# Fitting a helical minibinder to a sulfur carrier protein

How can a small helical protein cover exposed hydrophobic side chains when charged groups lie right beside them? Nonpolar surface benefits from burial, whereas a charge pays for leaving water unless it finds a partner. That was the problem posed by this site on the molybdopterin synthase sulfur carrier subunit from Actinomycetes, where phenylalanines and prolines sit among arginines and aspartates.

Target sequence: MADGTKAVEVRYFAAAEAVTGIRSEVVHLTARADLRELRTVLVDRHGPDLGRILAVAGYLLGPAADGRGDGEFTRELSTKVGARVDVMPPFAGG

Starting binder, 66 residues: PSEFERELAKYPPEELIELLEGYIRGAKEAREELRERGELTPKIERAFEEALAEYRGLIREAERAL

Predicted structure:
Amino acid sequence: MADGTKAVEVRYFAAAEAVTGIRSEVVHLTARADLRELRTVLVDRHGPDLGRILAVAGYLLGPAADGRGDGEFTRELSTKVGARVDVMPPFAGG
Amino acid sequence: PSEFERELAKYPPEELIELLEGYIRGAKEAREELRERGELTPKIERAFEEALAEYRGLIREAERAL
Repeated sequence: MADGTKAVEVRYFAAAEAVTGIRSEVVHLTARADLRELRTVLVDRHGPDLGRILAVAGYLLGPAADGRGDGEFTRELSTKVGARVDVMPPFAGG
Repeated sequence: PSEFERELAKYPPEELIELLEGYIRGAKEAREELRERGELTPKIERAFEEALAEYRGLIREAERAL
């Protein structure tokens, strides 16, 4: 039990919200999780339609658990995740 | 090439332009939502401007291929 998980709030914007049907959720990731692990978990939960959105998504990261950092936009999947991730997918109008 | 670049390479120029215009609209909507919530810092706004500039550059390249 030394390797716990951490709770990460995921917020979905626009097309990601439409595909998932929710504005936000909490997921549990490994303590050392990066965006690659997050993507895997989200696709497992929501299916391949979200996977296609996430292939091109940008992510806005919230501050680390220790309060360091103040939001960071990235597409680099090796980036470690903190307490909050906003999914900024391609936003097709329809 | 990055995963992003490989995904975009699947589209002919006309469809790629429409896709990128959609990305721009969505990014602007997301930025405005963060602004309304008071979560848009100068650092985050700069990141949005960089992403928008990238999308616009790709549109210009695709337009030259028409």

Every structure and every effect on binding described here was computed, not measured. In each round, a script mutated the best design so far, and the variant was compared with that design.

## Round 1: R37→D/I44→T

R37→D/I44→T was predicted to be tolerated, without gain, and was not kept. On binder helix 2, R37 had sat near the like charges of target R11 and R23, whereas aspartate formed a salt bridge with R23. On helix 3, position 44 traded target L60 for F73. Opposing effects may have cancelled.

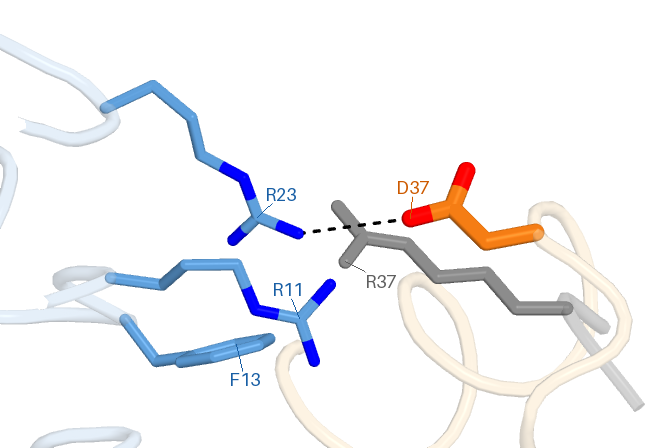
R37→D beside target R11, F13 and R23, with the old side chain gray, the new one orange and target residues blue. The close-ups each come from a single predicted structure, whose polar contacts are dashed; the discussion ignores those that don't recur across predictions.

## Round 2: G22→W/G26→Y/E33→K

Predicted affinity was lower with G22→W/G26→Y/E33→K. Neither helix 2 glycine had made lasting target contact, while E33 had rested on target F13 and paired with R23. The variant could not be placed reliably, so added bulk and reversed charge were only possible explanations.

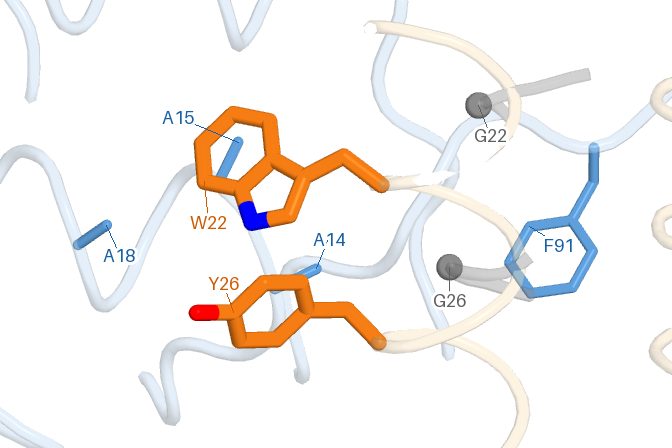
G26→Y and G22→W with target A14, A15, A18 and F91.

## Round 3: G26→A/E29→D/E39→L

The calculation disfavored G26→A/E29→D/E39→L. Binder E29 had only grazed target A14, but E39, in a binder loop, had formed a salt bridge with target R11. Leucine cannot supply that pairing, a plausible cost, although no dependable complex emerged to show it.

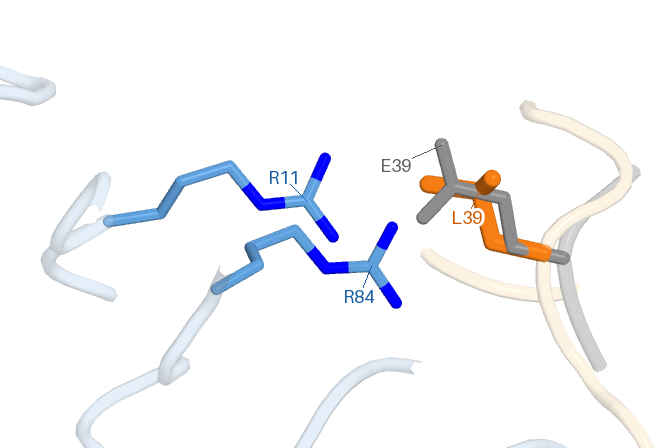
E39→L, overlaid on the earlier design's pose, near target R11 and R84.

## Round 4: A30→M/E33→A

A30→M/E33→A gave a poorer predicted binder. Both helix 2 positions had lain against target F13, and alanine removed the charge that had paired with target R23. With the variant's placement uncertain, neither mutation could be singled out.

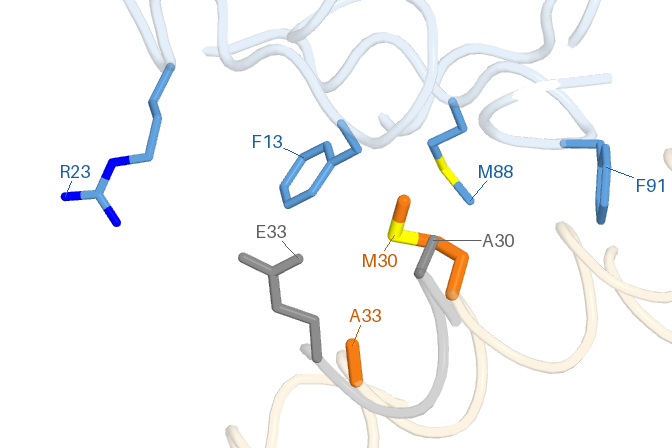
A30→M and E33→A with target F13, R23, M88 and F91.

## Round 5: F4→V/E39→L

F4→V/E39→L was expected to reduce affinity. On helix 1, F4 had leaned against target V56 and R75, while E39 had paired with target R11. Losing the broad ring, the charge or both may have mattered, but the new binding geometry was unresolved.

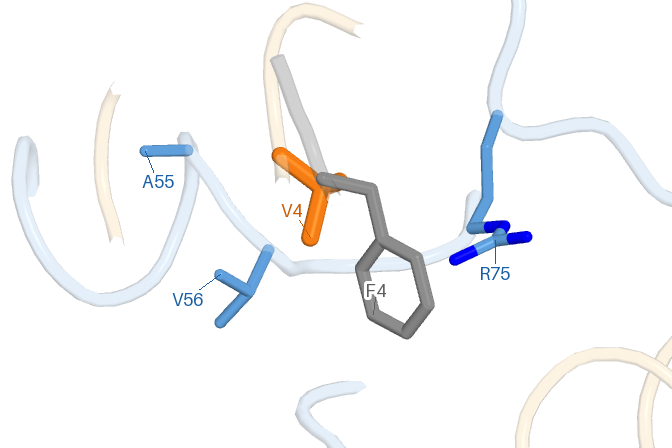
F4→V with target A55, V56 and R75.

## Round 6: I44→K

I44→K was expected to enhance affinity, and the variant became the best design so far. Isoleucine had touched target L60. Lysine kept that contact, reached target F73 and formed a salt bridge with D70, despite approaching positive R84. Its hydrocarbon stem and charged tip apparently suited this boundary between nonpolar and acidic surface. Binder T41 also gained a hydrogen bond to target D70.

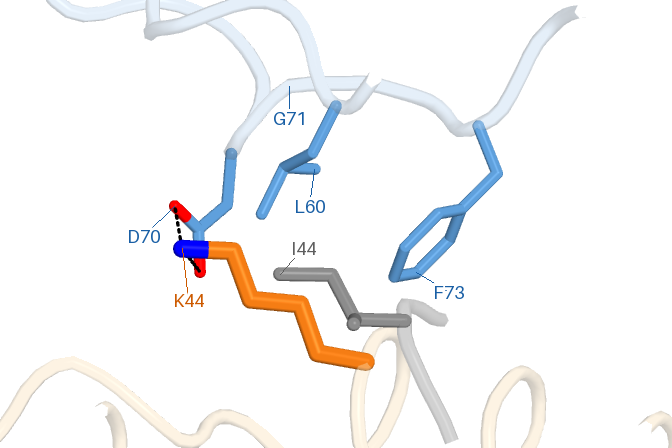
I44→K with target L60, D70, G71 and F73.

## Round 7: A30→S/E33→R

A30→S/E33→R was predicted to be severely damaging. A30 had nestled against target F13 and M88, and E33 had paired with target R23. No trustworthy arrangement was found, but a hydroxyl on nonpolar surface or an arginine facing another arginine could have been costly.

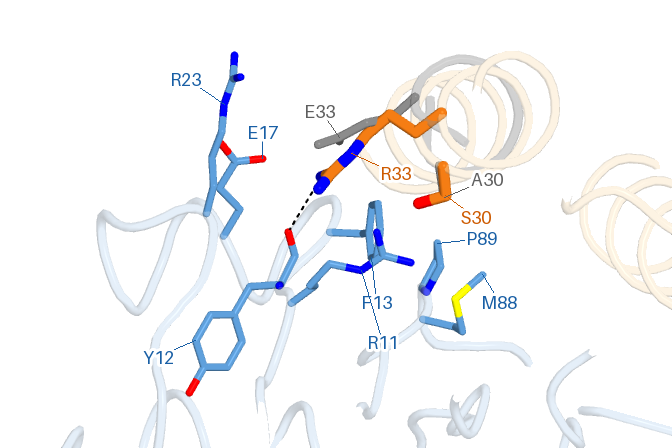
E33→R and A30→S amid target residues including F13, E17, R23 and M88.

## Round 8: L34→M

With L34→M, predicted affinity was lower. This helix 2 side chain stayed on target F13 but exchanged M88 for L60, and binder A51 lost contact with target F91. Branched leucine perhaps fitted here better than flexible methionine.

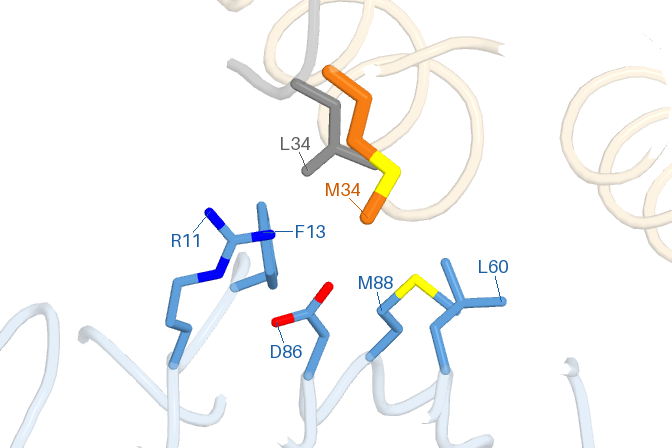
L34→M with target R11, F13, L60, D86 and M88.

## Round 9: T41→R

T41→R was disfavored by the calculation. The loop threonine had sat against target D70 and hydrogen-bonded to it, whereas arginine merely brushed it. A short, well-placed hydroxyl seemed more useful than an opposite charge that formed no salt bridge.

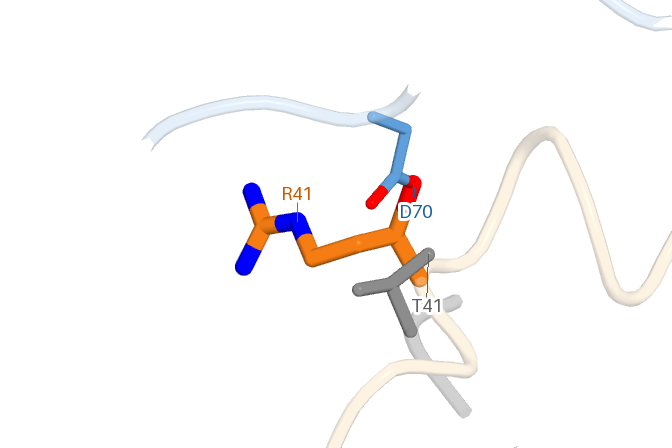
T41→R beside target D70.

## Round 10: E33→A

E33→A left predicted affinity about the same and was not carried forward. Alanine still touched target F13, shedding both the salt bridge to R23 and the proximity to negative E17. Attraction and repulsion may have roughly balanced at this position.

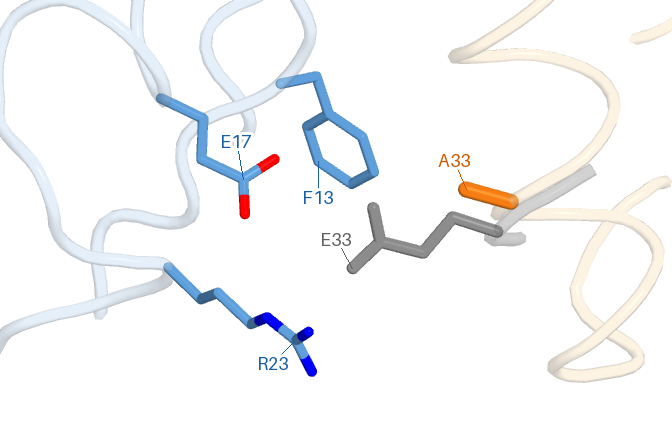
E33→A with target F13, E17 and R23.

## Round 11: F4→Y/A47→K

The calculation favored F4→Y/A47→K, and both mutations were kept. F4 had by then lain against target P90, F91 and A92; tyrosine contacted V56, R75, P90 and A92. On helix 3, K47 met target F73, as alanine had. A ring with a polar tip may have suited the mixed surface near target R75, but neither mutation was tested alone.

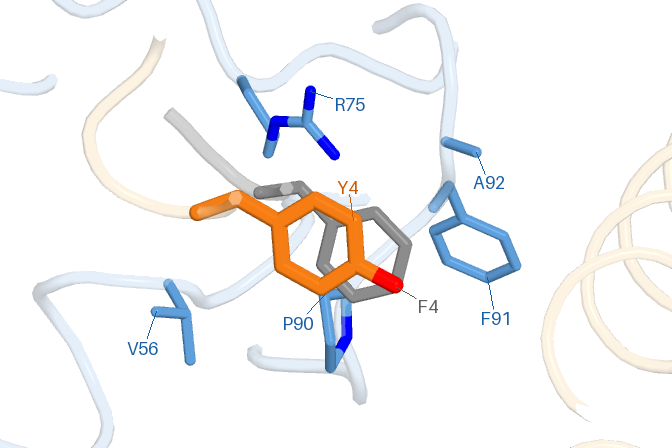
F4→Y with target V56, R75, P90, F91 and A92.

## Round 12: G22→E/A51→I

G22→E/A51→I was predicted to be neutral, so the best design so far stood. E22 found no stable partner, and I51, on helix 3, retained alanine's contact with target F91. Binder E54 gained a hydrogen bond to the target's A92 backbone, yet added contact brought no clear computed benefit.

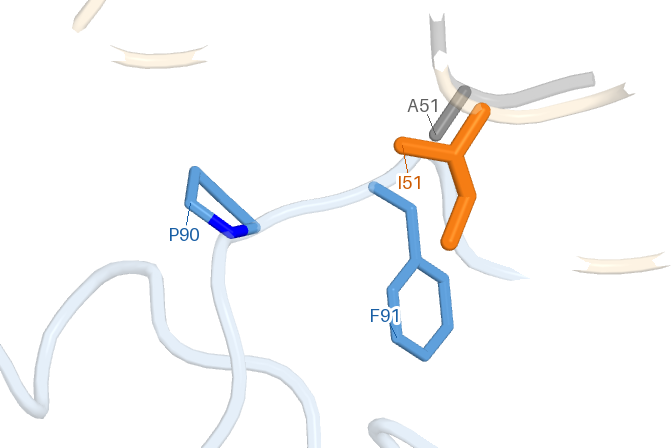
A51→I with target P90 and F91.

## Round 13: E3→M/A30→M

E3→M/A30→M made a much poorer predicted binder. It removed the helix 1 charge that had paired with target R39 and enlarged the side chain facing target F13 and M88. That salt bridge had also vanished in favorable round 6, so its loss seemed an incomplete explanation, and the modelled complex was too uncertain to offer another.

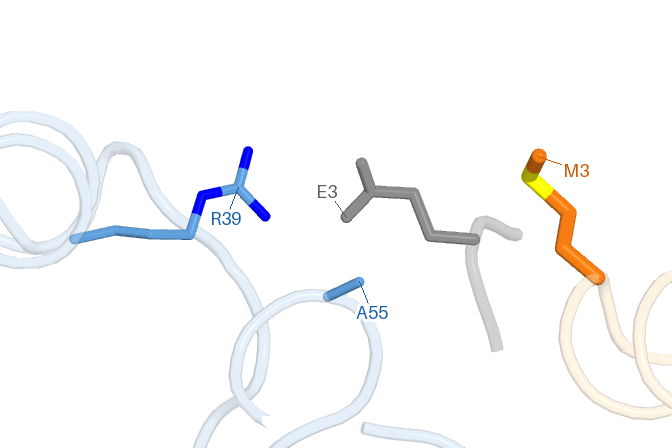
E3→M, superimposed on the earlier design's pose, near target R39 and A55.

## Round 14: G26→N/K28→E/A30→M

Predicted affinity was far lower after G26→N/K28→E/A30→M. Along helix 2, G26 had skimmed target A14 and P89, K28 had lacked a steady partner, and A30 had met target F13 and M88. Enlarging positions a helical turn apart might have crowded this face, though no reliable structure confirmed it.

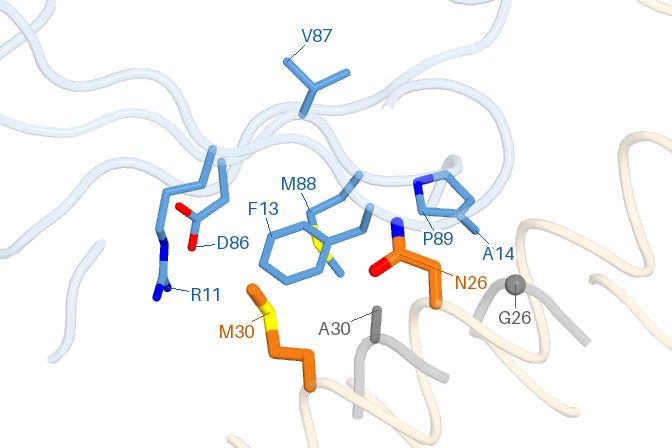
A30→M and G26→N among target residues including F13, A14, M88 and P89.

## Round 15: G26→N/K44→I

G26→N/K44→I was predicted to be damaging. Asparagine settled against target A14 and P89, while isoleucine kept target L60 and F73 but lost D70. Taken with round 6, this pointed to the missing lysine, without clearing asparagine.

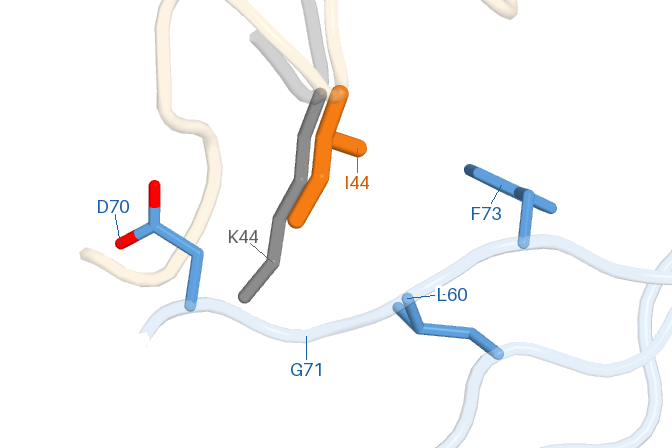
K44→I with target L60, D70, G71 and F73.

## Round 16: Y23→M/Y55→F

Y23→M/Y55→F was expected to reduce affinity sharply. Both positions still touched target P90, and M23, on helix 2, added target V56. On helix 3, however, phenylalanine lost tyrosine's hydrogen bond to the P90 backbone. Either the ring at 23 or the hydroxyl at 55 could have mattered.

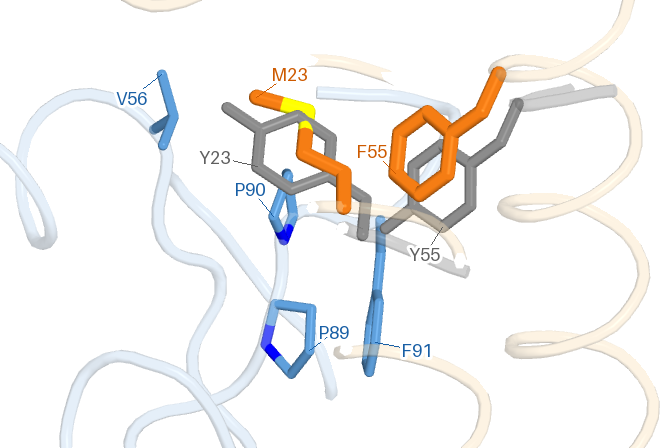
Y23→M and Y55→F with target V56, P89, P90 and F91.

## Round 17: E33→D/A51→I

E33→D/A51→I was predicted to be advantageous and was carried forward. The shorter acid stayed on target F13 but lost the R23 salt bridge and lay near negative E17, while position 51 stayed on target F91. These local contacts did not explain the gain. Closer seating elsewhere might have, since binder A27 and A30 reached target P89, and binder Y4 reached F91.

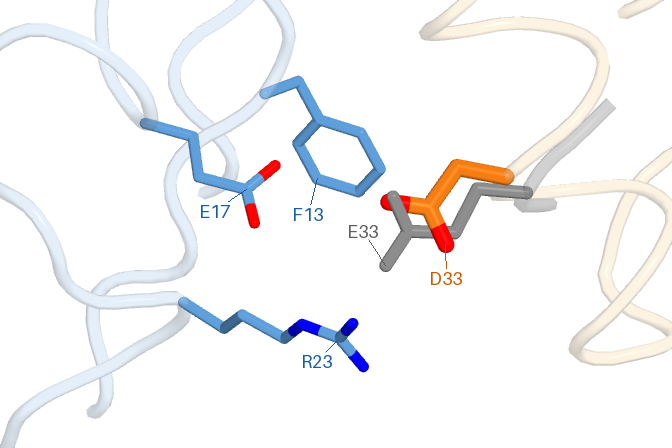
E33→D with target F13, E17 and R23.

## Round 18: Y23→M

Y23→M alone was strongly disfavored by the calculation. Methionine preserved contact with target P90, but the binder shifted, and its Y4 lost target P90, F91 and A92. Aromatic rings stack well on proline, and Y23 probably helped position the binder along this loop.

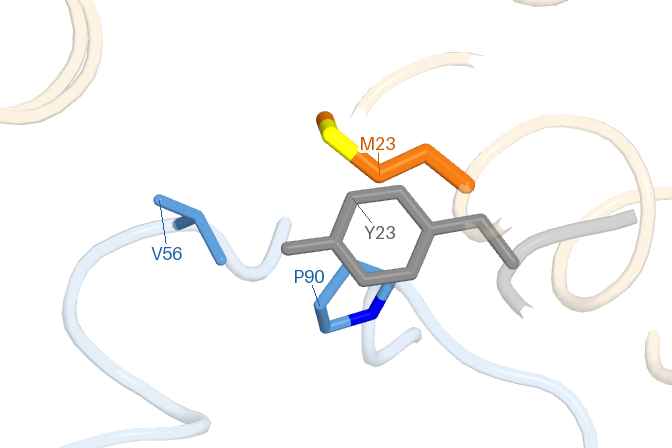
Y23→M with target V56 and P90.

## Round 19: L19→K/G22→E/A30→M

L19→K/G22→E/A30→M produced a better predicted binder and was kept. On helix 2, K19 made no persistent target contact, and E22 only skirted target A15. Where A30 had touched target F13 and P89, methionine spanned F13, L60, D86 and M88.

Fuller coverage of that largely nonpolar patch was a plausible cause. Yet A30→M was never tested alone and had appeared in disfavored variants in rounds 4, 13 and 14, so any benefit presumably depended on the surrounding sequence.

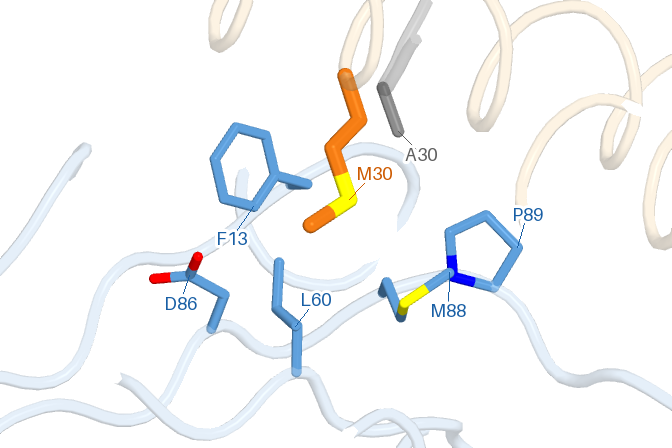
A30→M with target F13, L60, D86, M88 and P89.

## F4→Y/L19→K/G22→E/A30→M/E33→D/I44→K/A47→K/A51→I

Round 19 yielded the best design overall, a far better predicted binder than the start, with a confidently modelled interface.

Final sequence: PSEYERELAKYPPEELIEKLEEYIRGAKEMREDLRERGELTPKKERKFEEILAEYRGLIREAERAL

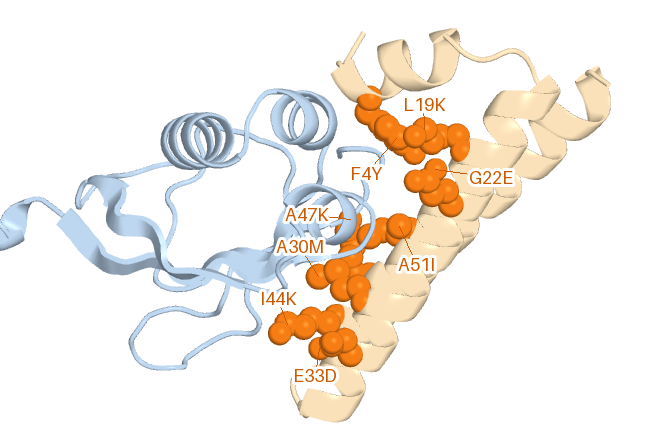
The whole final complex, with the target pale blue, the binder pale orange and side chains that differ from the start as orange spheres.

## What this target wanted from a binder

Along the target's P89 to A92 loop, the predictions favored aromatic side chains: binder Y4, Y55 with its backbone hydrogen bond, and, on the clearest evidence, Y23. Binder I51 covered target F91, though its separate benefit was unproven.

Around target F13, they favored leucine at binder position 34 and, in the final context, methionine at 30. Position 33 accepted alanine or an acid, and D33 paired with target R23 in the final model. Near target L60, D70 and F73, they favored lysine at 44, although its salt bridge was absent from that model, and threonine at 41. Binder K47 and F48 also covered target F73, while binder E39 paired with target R11.

The predictions argued directly against methionine at 23 or 34 and arginine at 41. With less certainty, because the mutations came in combinations, they also disfavored replacing G26, shrinking the ring at 4, removing the acid at 39, and placing serine at 30 or a positive charge at 33.